Researcher: The target is a ParB/Sulfiredoxin domain-containing protein from Gammaproteobacteria, and the binder is a nanobody.

Target sequence: MYRLELINTDVIQVTEEHIQERVNWLEDKIKKEELWRVPLLLECNTFAIMDGHHRYEVAKRLGLKRVPAILLSYNSKNVQVTSWRNEFIINKDIVLEYISQKKMFPHKTTKHLITPYPKEIEIPLSFLY

Starting nanobody: DVQLVESGGGLVQAGGSLRLSCAASGFTLSDYSMYWGRQAPGKGREWVSGILKNGLIIAYASSVKGRFTISRDNAKNTLYLQMNNLKPEDTALYYCAKLETGLQTNFYWGQGTQVTVSS

This is the structural model for those sequences.
Amino acid sequence: MYRLELINTDVIQVTEEHIQERVNWLEDKIKKEELWRVPLLLECNTFAIMDGHHRYEVAKRLGLKRVPAILLSYNSKNVQVTSWRNEFIINKDIVLEYISQKKMFPHKTTKHLITPYPKEIEIPLSFLY
Amino acid sequence: DVQLVESGGGLVQAGGSLRLSCAASGFTLSDYSMYWGRQAPGKGREWVSGILKNGLIIAYASSVKGRFTISRDNAKNTLYLQMNNLKPEDTALYYCAKLETGLQTNFYWGQGTQVTVSS
């Protein structure tokens, strides 16, 4: 069972580049729905993003003070990480090294497999300001 | 018919406690995500706390985290907000709200109960 928390937007560490067009689309969707439906997945000690880079960018654009998130550990059997790209070798140790050095991956580089995948949520956008 | 009736508001000194109730009728409360919101003088309506359907406890506004606790009693079809260590800034009209499934912008709001915290 996953613990959902509202995490201060300012403490979240970006680990991967985002795609502007996808951020634009997500921003329009979230503003229209006025609901946050998909929590970010964050590393529990550093708040580094495992999943949700585009949603995080939307949160910054909207000026949200906090985001719904699930905190996870790379030491958990629920978390596996591989690469989206053949040219990168990605594992937990490499991701953790990038986190410690505050380095960023190119967009769509790390693939996090979370088992079971968290269910959707219904957090009103006004609650996040 | 859907109805939400809030109660438990009142005048309390700073540092005190209140427990708000929201009695629901016309629907099963546990089938829906339920929320508390408030409207203070000079501000728009703000969300205070929410409890998602299936019992996942989610969210408190940063200004109330650690002081307020949302809960529900499915047998009584009632939503609660336990408010501890109240501050003058908590003075507001408090509403419960039902998220209308399938509607993008619609919540069903109760009439509200007034909470006034004196310094």

How does this design sit on the target?

Modeller: The prediction cannot place it reliably. Every structure and outcome here is computed, and none is measured in an assay. Mutations are always in the binder, which is numbered sequentially rather than by an antibody scheme. Each variant is compared with the reference, the best design so far.

Researcher: Does L99R, in CDR3, bind better or worse than the starting design?

Modeller: Worse; predicted binding drops. A long, charged side chain replaces a hydrophobic one, but neither version docks convincingly, so contacts cannot explain the result. Leu99 stays.

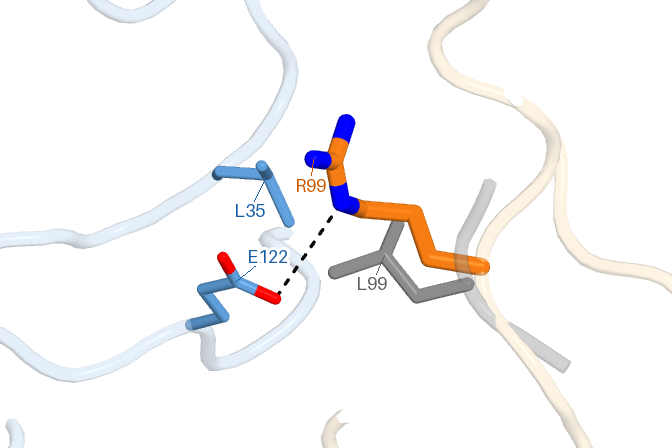
L99R with target Leu35 and Glu122; close-ups show the old side chain in gray, the new in orange and target residues in blue. Here and below, any dashes link polar atoms that lie close in one sampled model; the text goes by what most predictions agree on, which may be fewer bonds.

Researcher: Would you expect L52Y, in CDR2, to destabilise the complex?

Modeller: Yes, the complex is predicted to be less stable. Tyrosine adds bulk and a hydroxyl, but with the placement still uncertain, the cause is unclear. Leu52 stays.

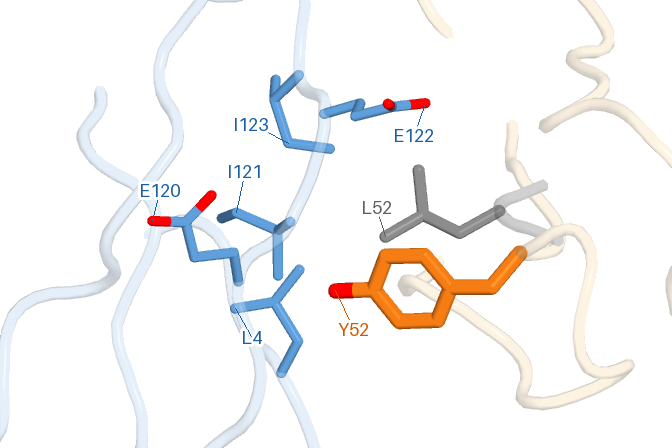
L52Y with target Leu4 and Glu120 to Ile123.

Researcher: Is binding preserved with I57Q, also in CDR2?

Modeller: Preserved and improved, in the prediction. The binder now takes a defined position, with Gln57 grazing target Tyr2, Lys119, Glu120 and Ile121. Such light contact suggests a partly exposed site, where an amide may suit better than hydrophobic isoleucine. This becomes the reference.

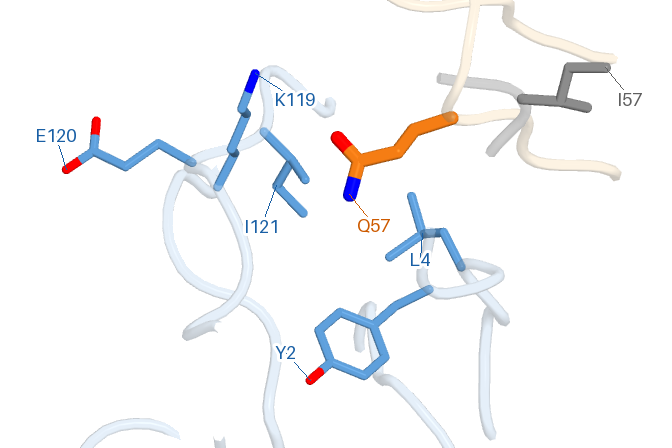
I57Q with target Tyr2, Leu4 and Lys119 to Ile121, the old binder laid onto the new pose.

Researcher: Rate S33Y/T105R: helps, hurts, or neutral?

Modeller: It hurts predicted binding badly. In the reference, CDR1's Ser33 hydrogen-bonds to target Glu122, while CDR3's Thr105 bonds to the backbone of target Glu33 and rests against Leu35. The variant has no reliable placement. Both replacements are much larger and may crowd the interface, though neither can be blamed alone.

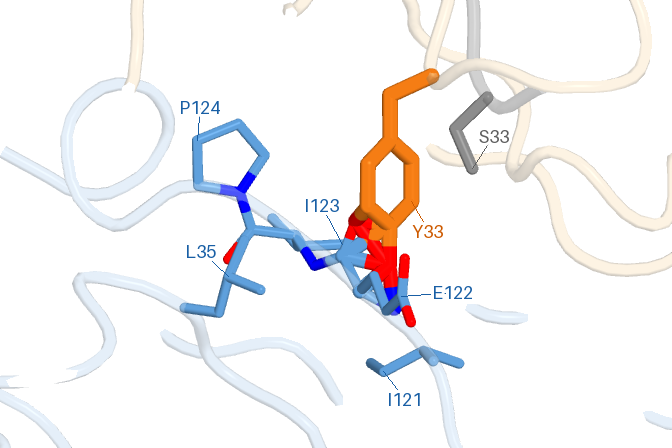
S33Y with target Leu35 and Ile121 to Pro124.

Researcher: Does A59M/L99N favour binding or disfavour it?

Modeller: It strongly disfavours modelled binding. CDR2's Ala59 lies against target Leu6, and binder Leu99 against target Leu35 and Glu122; after the mutations, the docking becomes uncertain. Methionine may be too long, or asparagine too polar to cover a leucine. Neither is kept.

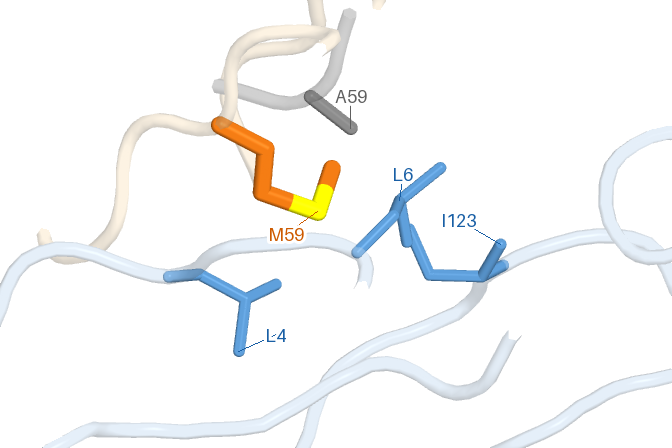
A59M with target Leu4, Leu6 and Ile123.

Researcher: Should G50K go into the affinity-maturation round?

Modeller: No; it is predicted to undermine binding severely. Gly50, in CDR2, just brushes target Phe127, and with lysine there the binder finds no dependable position. There is probably little room for a long, charged side chain beside that ring.

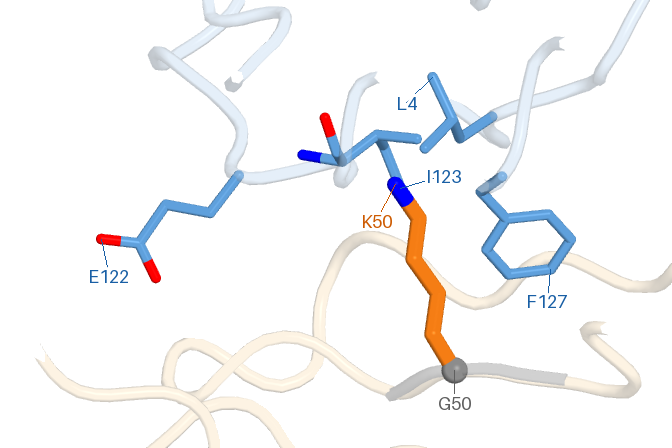
G50K laid onto the earlier pose, with target Leu4, Glu122, Ile123 and Phe127.

Researcher: I'm deciding whether to order Q57D/A59V. Does it bind better or worse than the reference?

Modeller: Better; computed binding improves. Asp57 trades glutamine's glancing contacts for packing against target Leu4. Val59 keeps alanine's contact with target Leu6 and also reaches Ile123 and Phe127, plausibly filling a hydrophobic hollow. Binder Leu52 now meets target Ile123, and binder Lys65 no longer sits near the like charge of target Arg3. This comparison cannot divide the credit, and both mutations enter the reference.

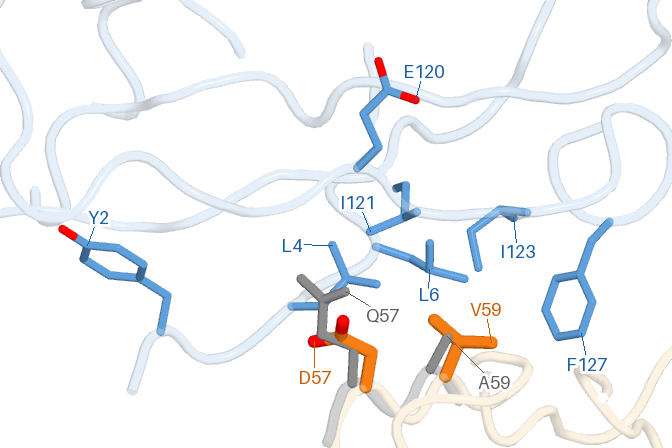
Q57D/A59V with target residues including Leu4, Leu6, Ile123 and Phe127.

Researcher: Would you expect F107K to destabilise the complex?

Modeller: Yes, a large loss of stability is expected. Phe107, in CDR3, lies against target Pro124, a common pairing of aromatic and proline rings. Lysine replaces that flat surface with a flexible, charged chain, which may be why the binder can no longer be placed with confidence.

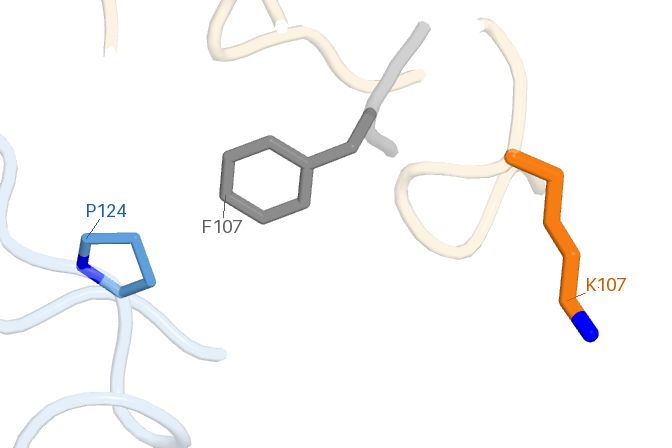
F107K laid onto the earlier pose, with target Pro124.

Researcher: Is binding preserved in the T105A variant?

Modeller: Preserved and improved, as modelled. Like threonine, Ala105 hydrogen-bonds to the backbone of target Glu33, doing so through its own backbone, and it packs against target Glu34 as well as Leu35. Binder Leu103 gains a backbone hydrogen bond to target Arg37, while binder Ser33 and Trp47 gain packing against target Glu122 and Pro124, respectively. The smaller side chain may let CDR3 settle closer. Ala105 joins the reference.

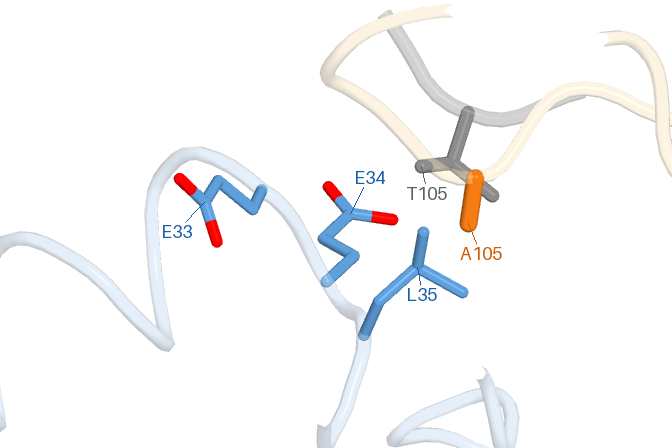
T105A with target Glu33, Glu34 and Leu35.

Researcher: Does A105I help, hurt, or make no difference?

Modeller: It hurts predicted binding greatly. Ile105 still touches target Glu34 and Leu35, but its backbone bond to Glu33 disappears, as does binder Leu103's bond to target Arg37. Binder Leu99 and Trp47 also lose target Leu35 and Pro124, respectively. The branched bulk seems to prop the loop away, so Ala105 stays.

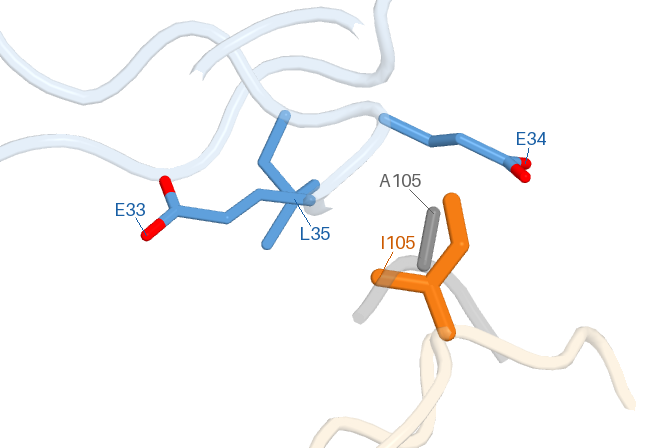
A105I with target Glu33, Glu34 and Leu35.

Researcher: Does F107L favour binding or disfavour it?

Modeller: It disfavours binding in the prediction. Leu107 contacts target Phe127 instead of Pro124. Framework Trp47 also leaves target Pro124 and Ser126, packing against Leu6 and bonding to the Phe127 backbone, while binder Gln104 gains a hydrogen bond to target Glu34. These new contacts apparently do not repay the losses, so hydrophobicity alone seems insufficient here. Phe107 stays.

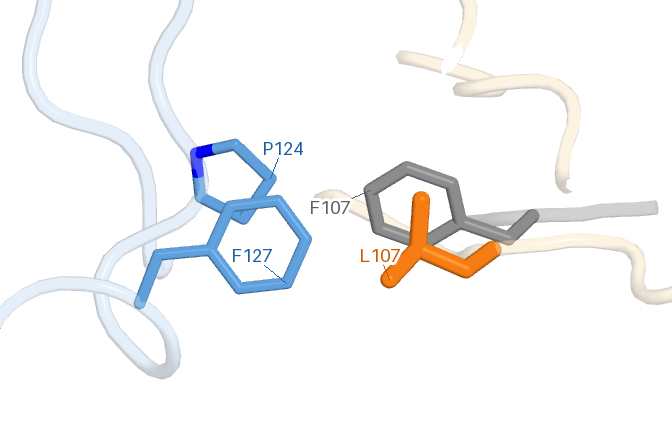
F107L with target Pro124 and Phe127.

Researcher: Should V59L go into affinity maturation?

Modeller: No; it is expected to weaken binding. Val59 now touches target Leu4, Leu6, Ile123 and Phe127. Leucine keeps all but Leu4, and binder Leu52 loses target Ile123. Both side chains are hydrophobic, so the difference is probably shape, with compact valine fitting better.

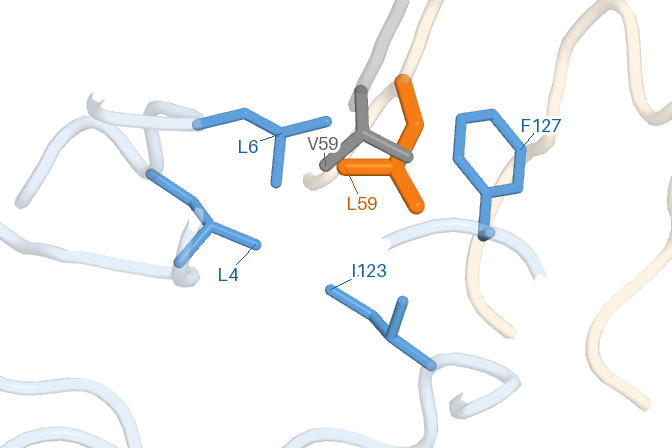
V59L with target Leu4, Leu6, Ile123 and Phe127.

Researcher: Would V59A/A105G bind better or worse than the reference?

Modeller: Far worse; predicted binding falls sharply, and no trustworthy pose remains. Alanine trims the side chain facing the hydrophobic patch around target Leu6, while glycine removes the methyl beside target Glu34 and Leu35 and may loosen CDR3. The pair does not show which matters more.

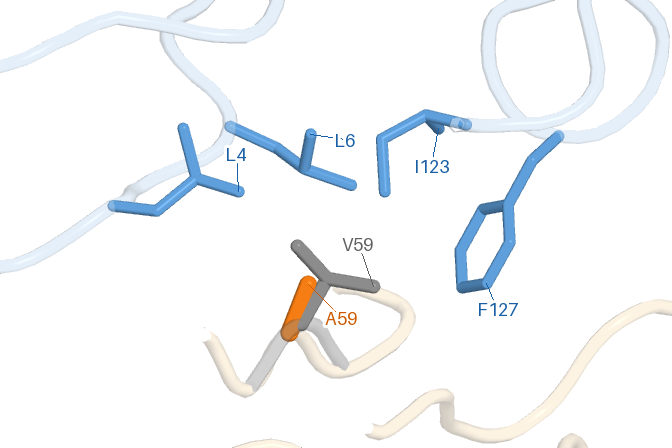
V59A in the double variant, laid onto the earlier pose, with target Leu4, Leu6, Ile123 and Phe127.

Researcher: Would you expect V59A alone to destabilise the complex?

Modeller: Yes, severely, according to the prediction. This mutation is enough to leave the docking unresolved, which suggests that valine's packing against target Leu4, Leu6, Ile123 and Phe127 anchors the reference. An earlier reference does dock with Ala59, so the dependence seems to vary with the rest of the binder.

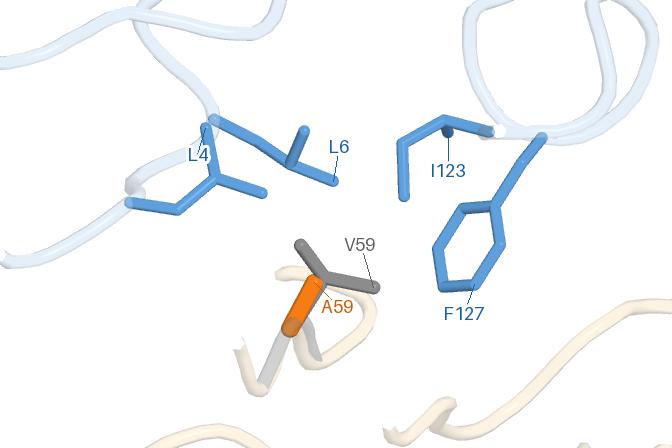
V59A laid onto the earlier pose, with target Leu4, Leu6, Ile123 and Phe127.

Researcher: Is binding preserved in V59A/G102S?

Modeller: No, computed binding is reduced. Ala59 keeps target Leu6 and Phe127 but loses Leu4 and Ile123, and binder Ser33 stops packing against target Glu122. In CDR3, Ser102 makes a backbone hydrogen bond to target Arg37, which glycine only skims. The drop is milder than for V59A alone, so serine may partly compensate, but the reference stands.

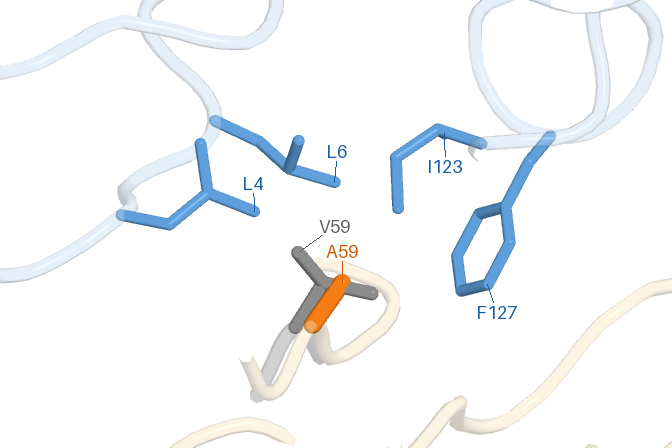
V59A with target Leu4, Leu6, Ile123 and Phe127.

Researcher: Rate D57L/A105G: helps, hurts, or neutral?

Modeller: It hurts modelled binding badly. Leu57 adds target Leu6 to aspartate's contact with Leu4, but Gly105 loses the backbone bond to target Glu33 and only grazes Leu35 and Arg37. Binder Ser33 also loses its hold on target Glu122, and binder Trp47 its hydrogen bond to target Ser126. A looser CDR3 or a shifted CDR2 could be responsible; neither mutation is kept.

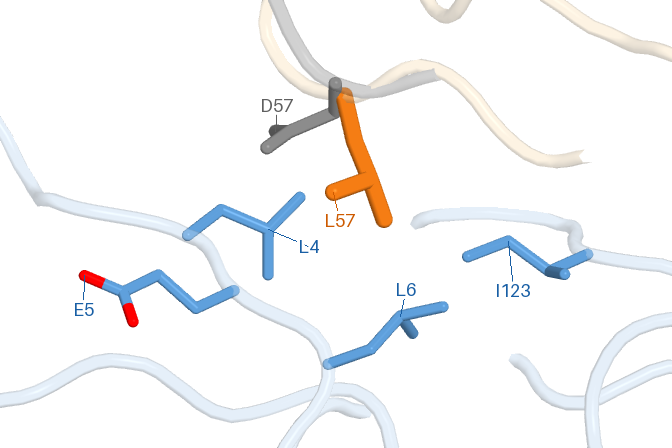
D57L with target Leu4, Glu5, Leu6 and Ile123, the old binder laid onto the new pose.

Researcher: Does V59A/Q104T favour binding or disfavour it?

Modeller: It strongly disfavours predicted binding. In the reference, Val59 fills the hydrophobic patch and CDR3's Gln104 lies against target Glu33; the variant has no convincing placement. V59A alone behaves similarly, so the shorter threonine offers no evident rescue, and its own effect is unknown.

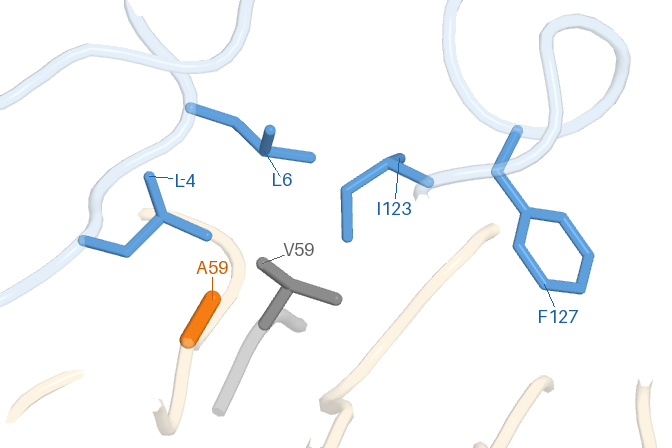
V59A with target Leu4, Leu6, Ile123 and Phe127.

Researcher: Which design ranks best overall?

Modeller: The one carrying I57D/A59V/T105A relative to the start. Its predicted binding is far better, and its interface is modelled with confidence.

Final nanobody: DVQLVESGGGLVQAGGSLRLSCAASGFTLSDYSMYWGRQAPGKGREWVSGILKNGLDIVYASSVKGRFTISRDNAKNTLYLQMNNLKPEDTALYYCAKLETGLQANFYWGQGTQVTVSS

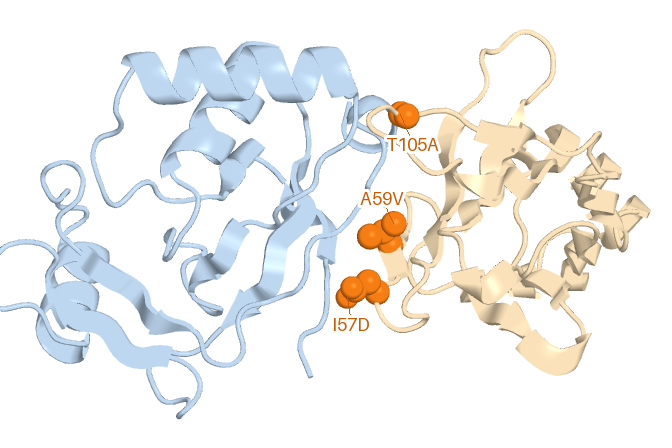
The final complex, with the target pale blue, the binder pale orange and side chains differing from the start as orange spheres.

Researcher: What does this target want from a binder?

Modeller: The predictions favour a close fit in three places. The patch of target Leu4, Leu6, Ile123 and Phe127 prefers valine at binder position 59, with alanine apparently too small and leucine the wrong shape; binder Leu52 covers target Ile121 and Ile123 alongside. The target's Glu33 to Arg37 stretch prefers small Ala105, backbone hydrogen bonds from CDR3, and hydrophobic cover from binder Leu99. Around target Pro124, the binder supplies aromatic rings through Tyr35, Trp47 and Phe107.

They also favour a polar residue at binder position 57, and keeping Gly50 and Ser33, the latter bonded to target Glu122. They argue against long, charged side chains at binder positions 50, 99 and 107, tyrosine at 52, and extra bulk at 105. Tyr33, Leu57 and Gly105 look unfavourable in the binder too, though each appears only alongside another mutation.